# Substitutions in a minibinder for pyridoxamine 5'-phosphate oxidase

Target, bacterial pyridoxamine 5'-phosphate oxidase: MAEFDADFVNTINLPGRIGVLATADADGKPNAAYFGSPRLNEDGQLVMGMMENHSLANLEANPYAVFFTVKEAPVGFNTPGWRLYLECKQIDREGELLAQVKQAIASAVGEDAAAGIKAGVLFEVTRVRPLVDMSKG

Starting binder: SERERVFREQSREALRELRKSPKDAPARELAALVERYLADPGKATEEELLRIARAIDFQFINMYSN

A model of the two together, with the target as the first chain:
């Protein structure tokens, strides 16, 4: 598992930051959707809850994803932001990961909001790139 | 600022959603916080603003992610 500096984790986990998850179906047809709630856990894995949606269906067929995040808009070259390359390792439609994700949502916005969540999803972060990557490679 | 205006608009929308759950104690407590913020935005602490921002983040699971 990846181990990240605490300042990096706090930046990725900053409330109010912009977050978009890119997924694809089995044929590689892409989808992107706004998700505000993904968070890195202390083991460096990205965790989120999902309703029944196109992103979840894609992840069930294709484990690869990218989480695009940026601190705020308007975006400049120095605005903190990252691209997290992901491999989905776990989709819990019942059990402990789902319970943990629902508990986080319940504490943040209430039990009624948590009731809509159908899956807990866990990703390994396989690569991190800056939002604006001027490097050659 | 434009960011503050947008955040206030997002907060109003979040409040409308929280009010749909009047028997949910965590939702009521957060609604009260958002109400106080909207009534006097200049008095909100950084911690209170982060709580509102987190609530807005997590509502994007349930309402708009399709």
């Amino acid at each position: 598992m990846a181990e990240f500096d605490a300042d990096f984790v706090n930046t990725i986990n900053l409330p109010g930051r912009i977050g978009v998850l890119a997924t694809a179906d089995a044929d590689g047809k892409p989808n992107a959707a706004y998700f505000g709630s993904p968070r890195l856990n202390e083991d460096g894995q990205l965790v989120m809850g999902m309703m029944e949606n196109h992103s979840l269906a894609n992840l069930e067929a294709n484990p690869y994803a990218v989480f695009f995040t940026v601190k705020e808009a308007p975006v400049g070259f120095n605005t903190p932001g990252w691209r997290l390359y992901l491999e989905c390792k776990q989709i819990d439609r019942e059990g402990e990961l789902l319970a943990q994700v629902k508990q986080a949502i319940a504490s943040a916005v209430g039990e009624d909001a948590a009731a809509g969540i159908k899956a807990g999803v866990l990703f390994e972060v396989t690569r991190v790139r800056p939002l604006v990557d001027m490097s050659k490679g | 600022s434009e960011r503050e205006r947008v955040f206030r608009e997002q907060s109003r929308e979040a409040l409308r959603e929280l009010r749909k759950s009047p028997k949910d104690a965590p939702a009521r407590e957060l609604a009260a916080l958002v109400e106080r913020y909207l009534a006097d935005p200049g008095k909100a602490t950084e911690e209170e603003l982060l709580r509102i921002a987190r609530a807005i983040d997590f509502q994007f699971i349930n309402m708009y992610s399709n």

However plausible they seem, all structures and binding effects here are computed, not measured.

## Phe58Tyr/Phe60Tyr

Problem: In binder helix 3, Phe58 rests against target Ser37, Ala104, Ile105, Ala108 and Val109, and Phe60 against target Tyr34. What happens if each ring gains a hydroxyl?

Solution: Predicted affinity is about the same, so the starting binder remains the template for the next mutant. Both tyrosines keep the old contacts, except target Ala104. The rings probably do most of the work.

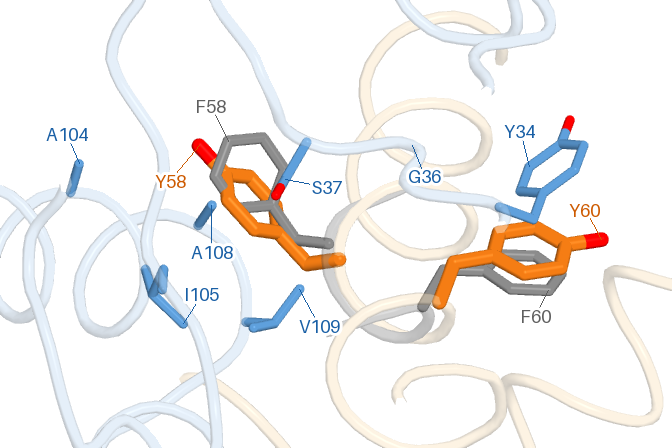
Phe58Tyr/Phe60Tyr near target Tyr34, Ser37 and Ile105, with old side chains gray, new ones orange and target residues blue. The close-ups each come from a single predicted structure, whose polar contacts are dashed; a bond that most other predictions lack is treated as absent in the text.

## Asp24His/Leu50Val

Problem: Asp24, in a binder loop, touches target Gly110 and Glu111 and hydrogen-bonds to the backbone of Glu111 and Asp112, despite the latter's matching charge. Leu50, in binder helix 3, meets target Pro15. How do histidine and valine compare?

Solution: The mutant is predicted to bind far worse and has no reliable pose. Lost backbone bonding or a shorter reach toward target Pro15 could be responsible.

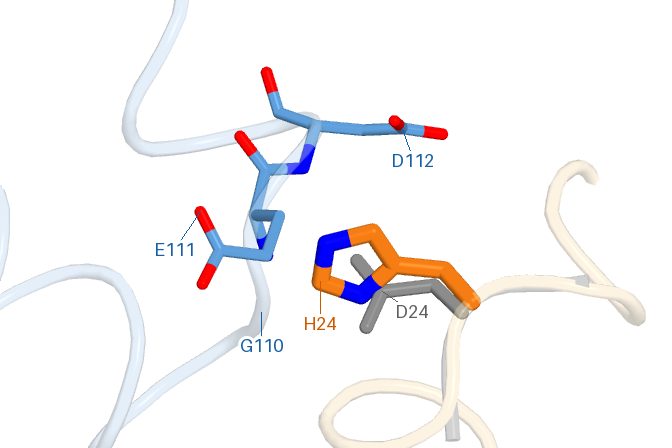
Asp24His overlaid on the template's pose, beside target Gly110, Glu111 and Asp112.

## Ser21Glu/Asn66Phe

Problem: Binder loop residue Ser21 hydrogen-bonds to target Asp112, while the binder's terminal Asn66 only grazes target Asn53 and His54. What do glutamate and phenylalanine do here?

Solution: Predicted affinity falls sharply, and the binder's placement is uncertain. Glutamate may repel target Asp112, but its effect cannot be separated from the new ring's.

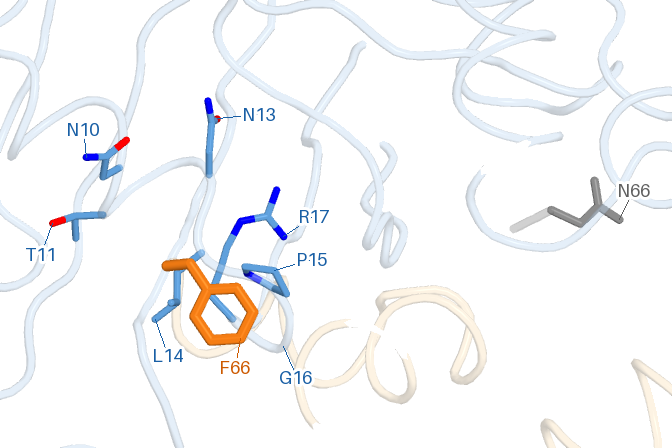
Asn66Phe overlaid on the template's pose, with target Asn13, Leu14, Pro15 and Arg17.

## Arg3Tyr/Asn62Lys

Problem: Arg3, in binder helix 1, forms a salt bridge with target Glu72, and Asn62, in helix 3, touches target Ala113. What if the first loses a positive charge and the second gains one?

Solution: The modelled interaction gets much weaker, leaving no dependable pose. Likely causes are the loss of the salt bridge, a lysine charge near nonpolar surface, or both.

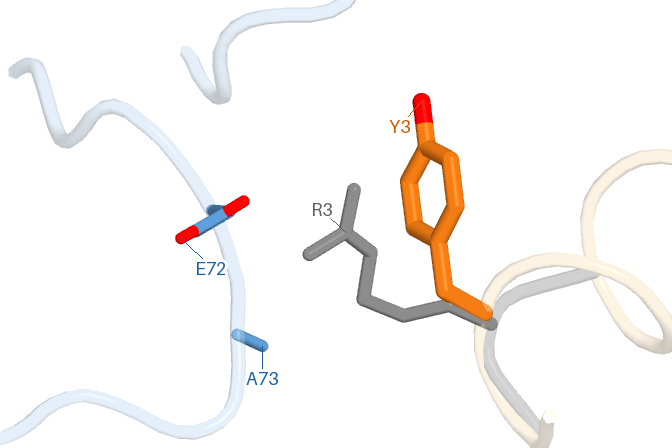
Arg3Tyr overlaid on the template's pose, near target Glu72 and Ala73.

## Asp57Thr/Phe58Met

Problem: Asp57, in binder helix 3, touches target Pro15 and Gly36, hydrogen-bonds to the Gly16 backbone and pairs with Arg39. Binder Phe58 covers the patch around target Ile105. How do threonine and methionine fare?

Solution: The mutant is predicted to bind more weakly, and its contacts cannot be assigned with confidence. Giving up either the negative charge or the rigid ring could explain this.

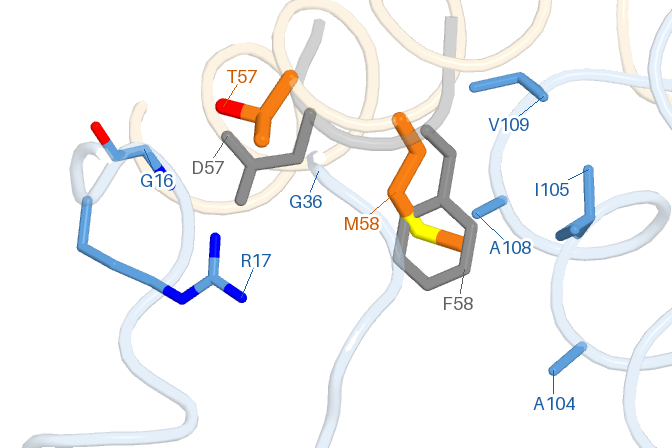
Asp57Thr/Phe58Met with target Gly16, Gly36, Ile105 and Val109.

## Pro26Gly/Asp57Thr

Problem: Pro26, in binder helix 2, just brushes target Ala106 and Gly110. What if it becomes glycine while binder Asp57, the partner of target Arg39, becomes threonine?

Solution: Predicted affinity decreases steeply, again without a trustworthy pose. Suspicion falls on the shared Asp57Thr, although it is never tested alone and glycine may also loosen the helix.

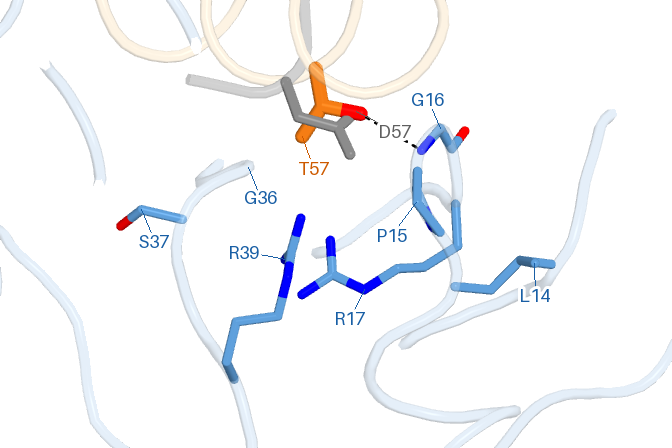
Asp57Thr among target Pro15, Gly16, Gly36 and Arg39.

## Asp24Arg

Problem: Binder Asp24 bonds to the target backbone close to the negatively charged target Asp112. What does reversing the binder's charge here do?

Solution: The mutant is predicted to bind far more weakly and cannot be placed reliably. Target Glu111 and Asp112 begin a helix, where exposed backbone NH groups typically welcome a carboxylate. That bonding probably outweighs the nearby repulsion.

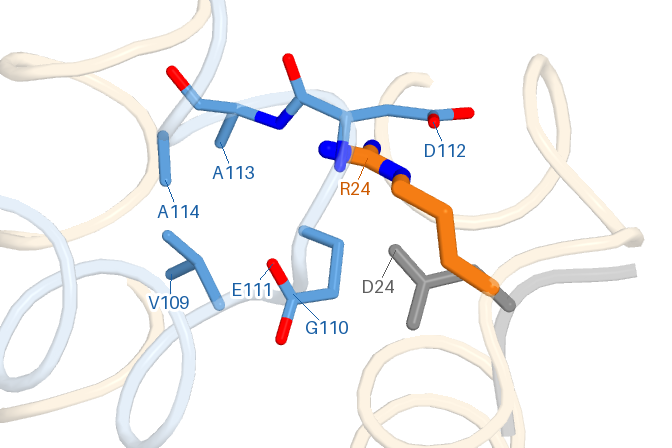
Asp24Arg overlaid on the template's pose, along target Val109 to Ala114.

## Pro26Lys/Ile61Asp

Problem: Binder Pro26 hardly reaches the target, whereas Ile61, in helix 3, lies against target Ser37, Ile105 and Ile117. What happens when both become charged?

Solution: Predicted affinity rises greatly, and this mutant becomes the template. Asp61 touches target Phe35 and hydrogen-bonds to the Gly36 and Ser37 backbone and the Ser37 side chain. Binder Lys26 meets target Ser107, Val109 and Gly110, while binder Gln59 and Ser65 lose target Val109 and Phe35, respectively. The target loop seems well suited to a carboxylate, though either substitution may contribute.

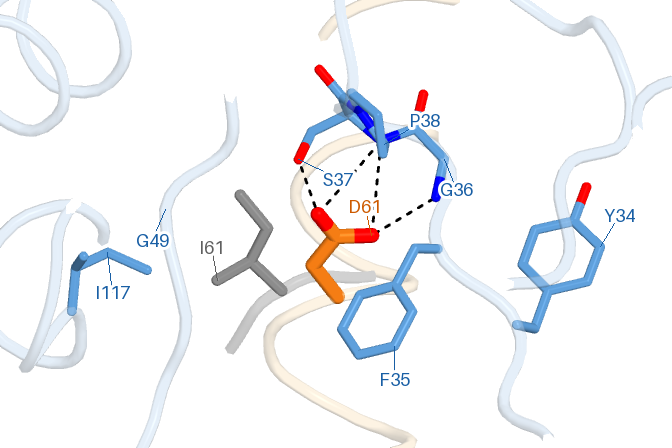
Ile61Asp beside target Phe35, Gly36, Ser37 and Ile117.

## Leu30Ala/Gln59Phe

Problem: Leu30, in binder helix 2, touches target Val109, and Gln59, in helix 3, now has no consistent target contact. What follows from shrinking one and making the other aromatic?

Solution: The mutant is predicted to bind better, and both substitutions carry forward. Phe59 settles against target Val109 and Ala113, while Ala30 only skims target Ala108. Binder Leu18 and Ser65 pick up target Val109 and Phe35, respectively, and binder Lys26 loses its packing. The ring plausibly takes over from Leu30, with alanine making room.

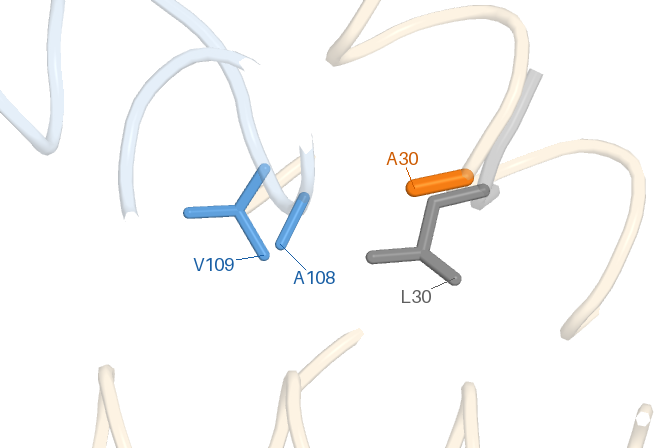
Leu30Ala near target Ala108 and Val109.

## Arg54Thr/Asp57Lys

Problem: In binder helix 3, Arg54 sits near the similarly charged target Arg39. Binder Asp57 pairs with that target arginine and contacts target Gly16 and Gly36. How do threonine and lysine compare?

Solution: The modelled interaction gets far weaker. Thr54 touches target Ala108. Lys57 reaches target Pro15, Gly36 and the Leu14 backbone, but loses the salt bridge and approaches positive target Arg17. As the Asp57Thr mutants also suggest, this site probably prefers an acid.

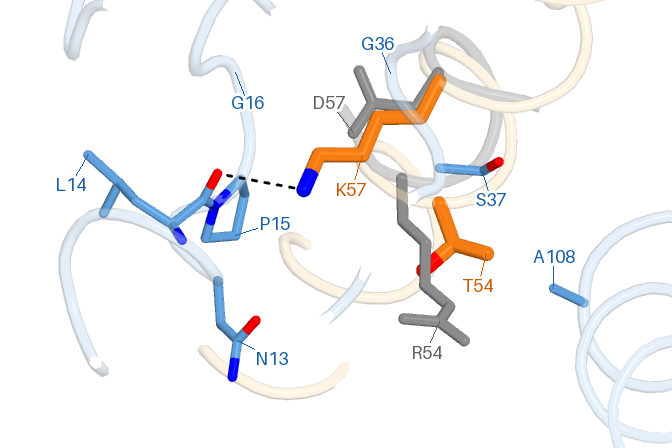
Arg54Thr/Asp57Lys with target Leu14, Pro15, Gly36 and Ala108.

## Asp61Asn

Problem: Binder Asp61 hydrogen-bonds to target Gly36 and Ser37. How does a neutral amide of similar size behave?

Solution: Predicted affinity falls. Asn61 touches target Tyr34, Phe35 and Gly36 but makes none of those hydrogen bonds. Gains elsewhere, including a salt bridge from binder Lys26 to target Glu111, do not compensate, suggesting that the carboxylate itself matters.

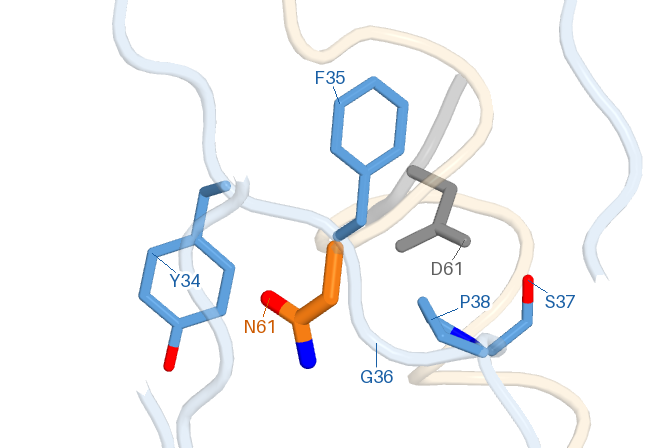
Asp61Asn along target Tyr34 to Pro38.

## Asp61Thr/Asn66Gln

Problem: Binder Asp61 holds the target's Gly36 loop, and binder Asn66 now touches target Asn53 and bonds to the His54 backbone. What do threonine and glutamine change?

Solution: The mutant is predicted to bind worse. Thr61 keeps target Phe35 and the Gly36 bond but loses Ser37, and Gln66 scarcely reaches target His54. Lost hydrogen bonding at either site could be the cause.

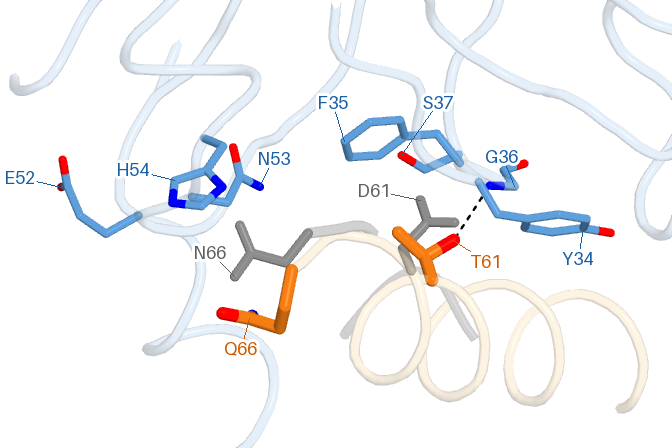
Asp61Thr/Asn66Gln with target Gly36, Ser37, Asn53 and His54.

## Asp24Phe

Problem: In this template, Asp24 touches target Gly110 and bonds to the Glu111 backbone. What if an aromatic ring replaces it?

Solution: Predicted affinity decreases greatly, and no convincing pose emerges. Like arginine, phenylalanine lacks a side-chain hydrogen-bond acceptor, which this site appears to need.

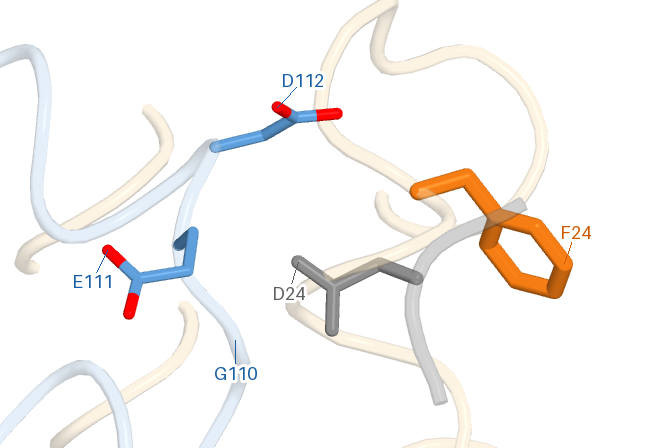
Asp24Phe overlaid on the template's pose, beside target Gly110, Glu111 and Asp112.

## Ala27Leu

Problem: Ala27, in binder helix 2, makes only glancing contact with target Val109 and Gly110. What does a larger nonpolar side chain do?

Solution: The modelled interaction gets weaker. Leu27 does reach target Val109, but binder Ser21 loses target Asp112, and binder Glu17 comes near that acid while bonding to the target Ala113 backbone. The added bulk may shift the binder unfavorably.

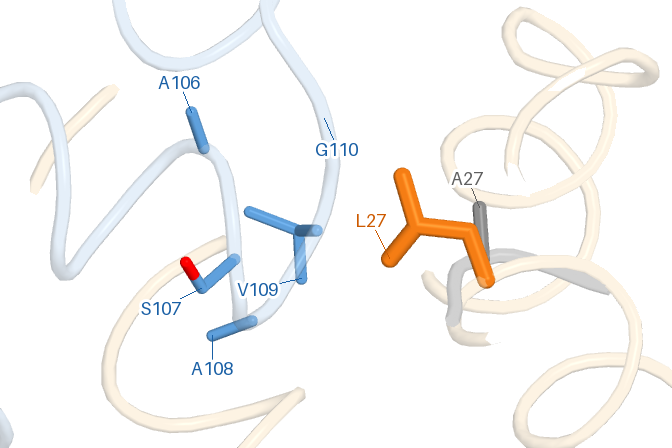
Ala27Leu near target Val109 and Gly110, with the template overlaid on the mutant's pose.

## Asp24Asn/Phe59Tyr

Problem: Binder Asp24 bonds to the target Glu111 backbone, and binder Phe59 covers target Val109 and Ala113. What is the effect of two conservative substitutions?

Solution: The mutant is predicted to bind much more weakly. Asn24 merely grazes target Ala106 and Glu111, Tyr59 retains only target Val109, and binder Ser21 lets go of target Asp112. Position 24 may need the charge as well as an acceptor, though the new hydroxyl could also hurt.

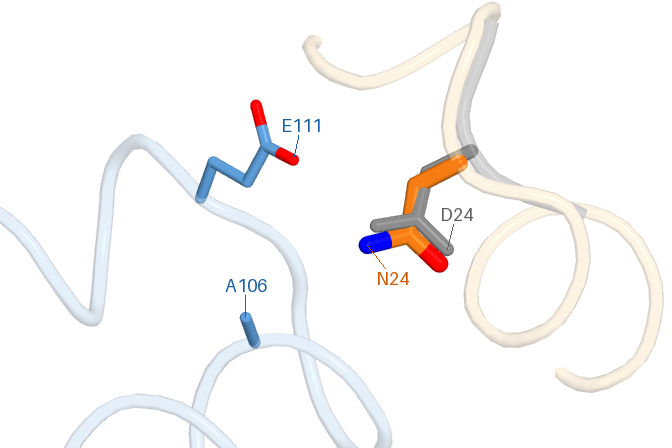
Asp24Asn near target Ala106 and Glu111, with the template overlaid on the mutant's pose.

## Ser21Arg/Asp61Trp

Problem: Binder Ser21 hydrogen-bonds to target Asp112, and binder Asp61 to target Gly36 and Ser37. How do much larger residues fare?

Solution: Predicted affinity decreases. Arg21 lies against target Asp112 and Ala113 without a salt bridge. Trp61 meets target Tyr34 and Phe35, while binder Phe60 loses that tyrosine. The new packing apparently cannot replace the lost hydrogen bonds.

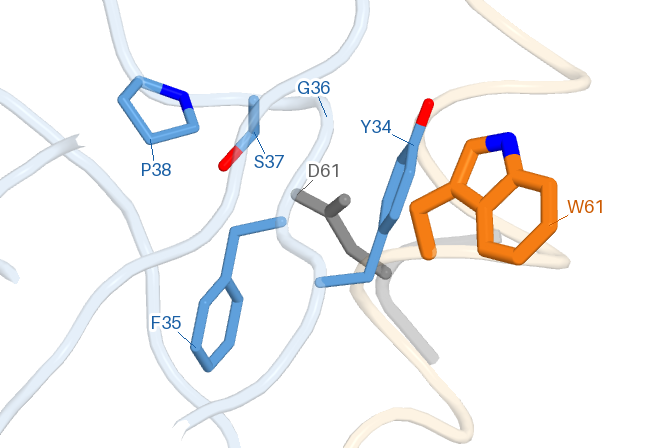
Asp61Trp beside target Tyr34, Phe35, Gly36 and Ser37.

## Asn62Leu

Problem: Asn62, in binder helix 3, now touches only target Met51. What happens with a nonpolar residue of similar shape?

Solution: The mutant is predicted to bind more tightly and becomes the template. Leu62 keeps target Met51 and adds Ala113, Gly116 and Ile117. Binder Phe58 trades target Val109 for Ala104, and binder Asn66 loses its bond to target His54. Leucine probably suits this nonpolar patch better than an amide, which also fits the poor showing of the mutant carrying Lys62.

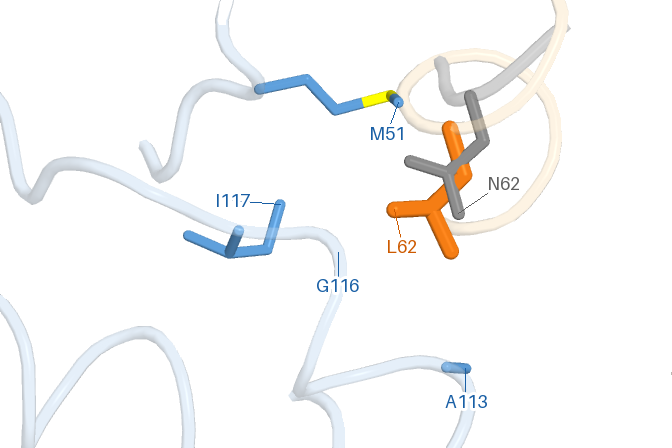
Asn62Leu among target Met51, Ala113, Gly116 and Ile117.

## Pro26Lys/Leu30Ala/Gln59Phe/Ile61Asp/Asn62Leu

The best design overall carries these substitutions and is predicted to bind far better than the start.

Its sequence: SERERVFREQSREALRELRKSPKDAKAREAAALVERYLADPGKATEEELLRIARAIDFFFDLMYSN

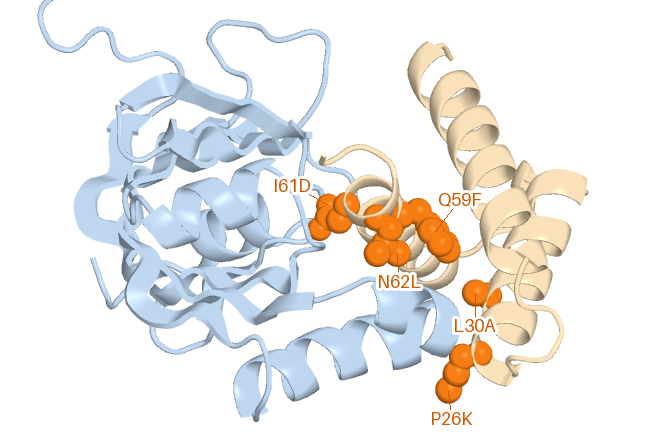
The whole complex, with the target pale blue, the binder pale orange and side chains that differ from the start as orange spheres.

## What the target wants from a binder

The predictions favor aspartate at three binder positions: 24, for the target backbone at Glu111; 57, for target Gly16 and Arg39; and 61, for target Gly36 and Ser37. Single substitutions support positions 24 and 61, whereas the case for 57 rests on paired ones.

They also favor nonpolar side chains along binder helix 3: an aromatic ring at 58 against target Ile105 and Ala108, another at 60 against target Tyr34, and leucine at 62 by target Met51 and Ile117. Binder Phe59, introduced with Ala30, covers target Val109. Binder Arg3 and Ser21 look worth keeping for target Glu72 and Asp112, although neither is changed alone.

The predictions argue against neutralizing or reversing the three aspartates, adding bulk at binder position 27, and trading hydrogen bonds to the target backbone for extra packing.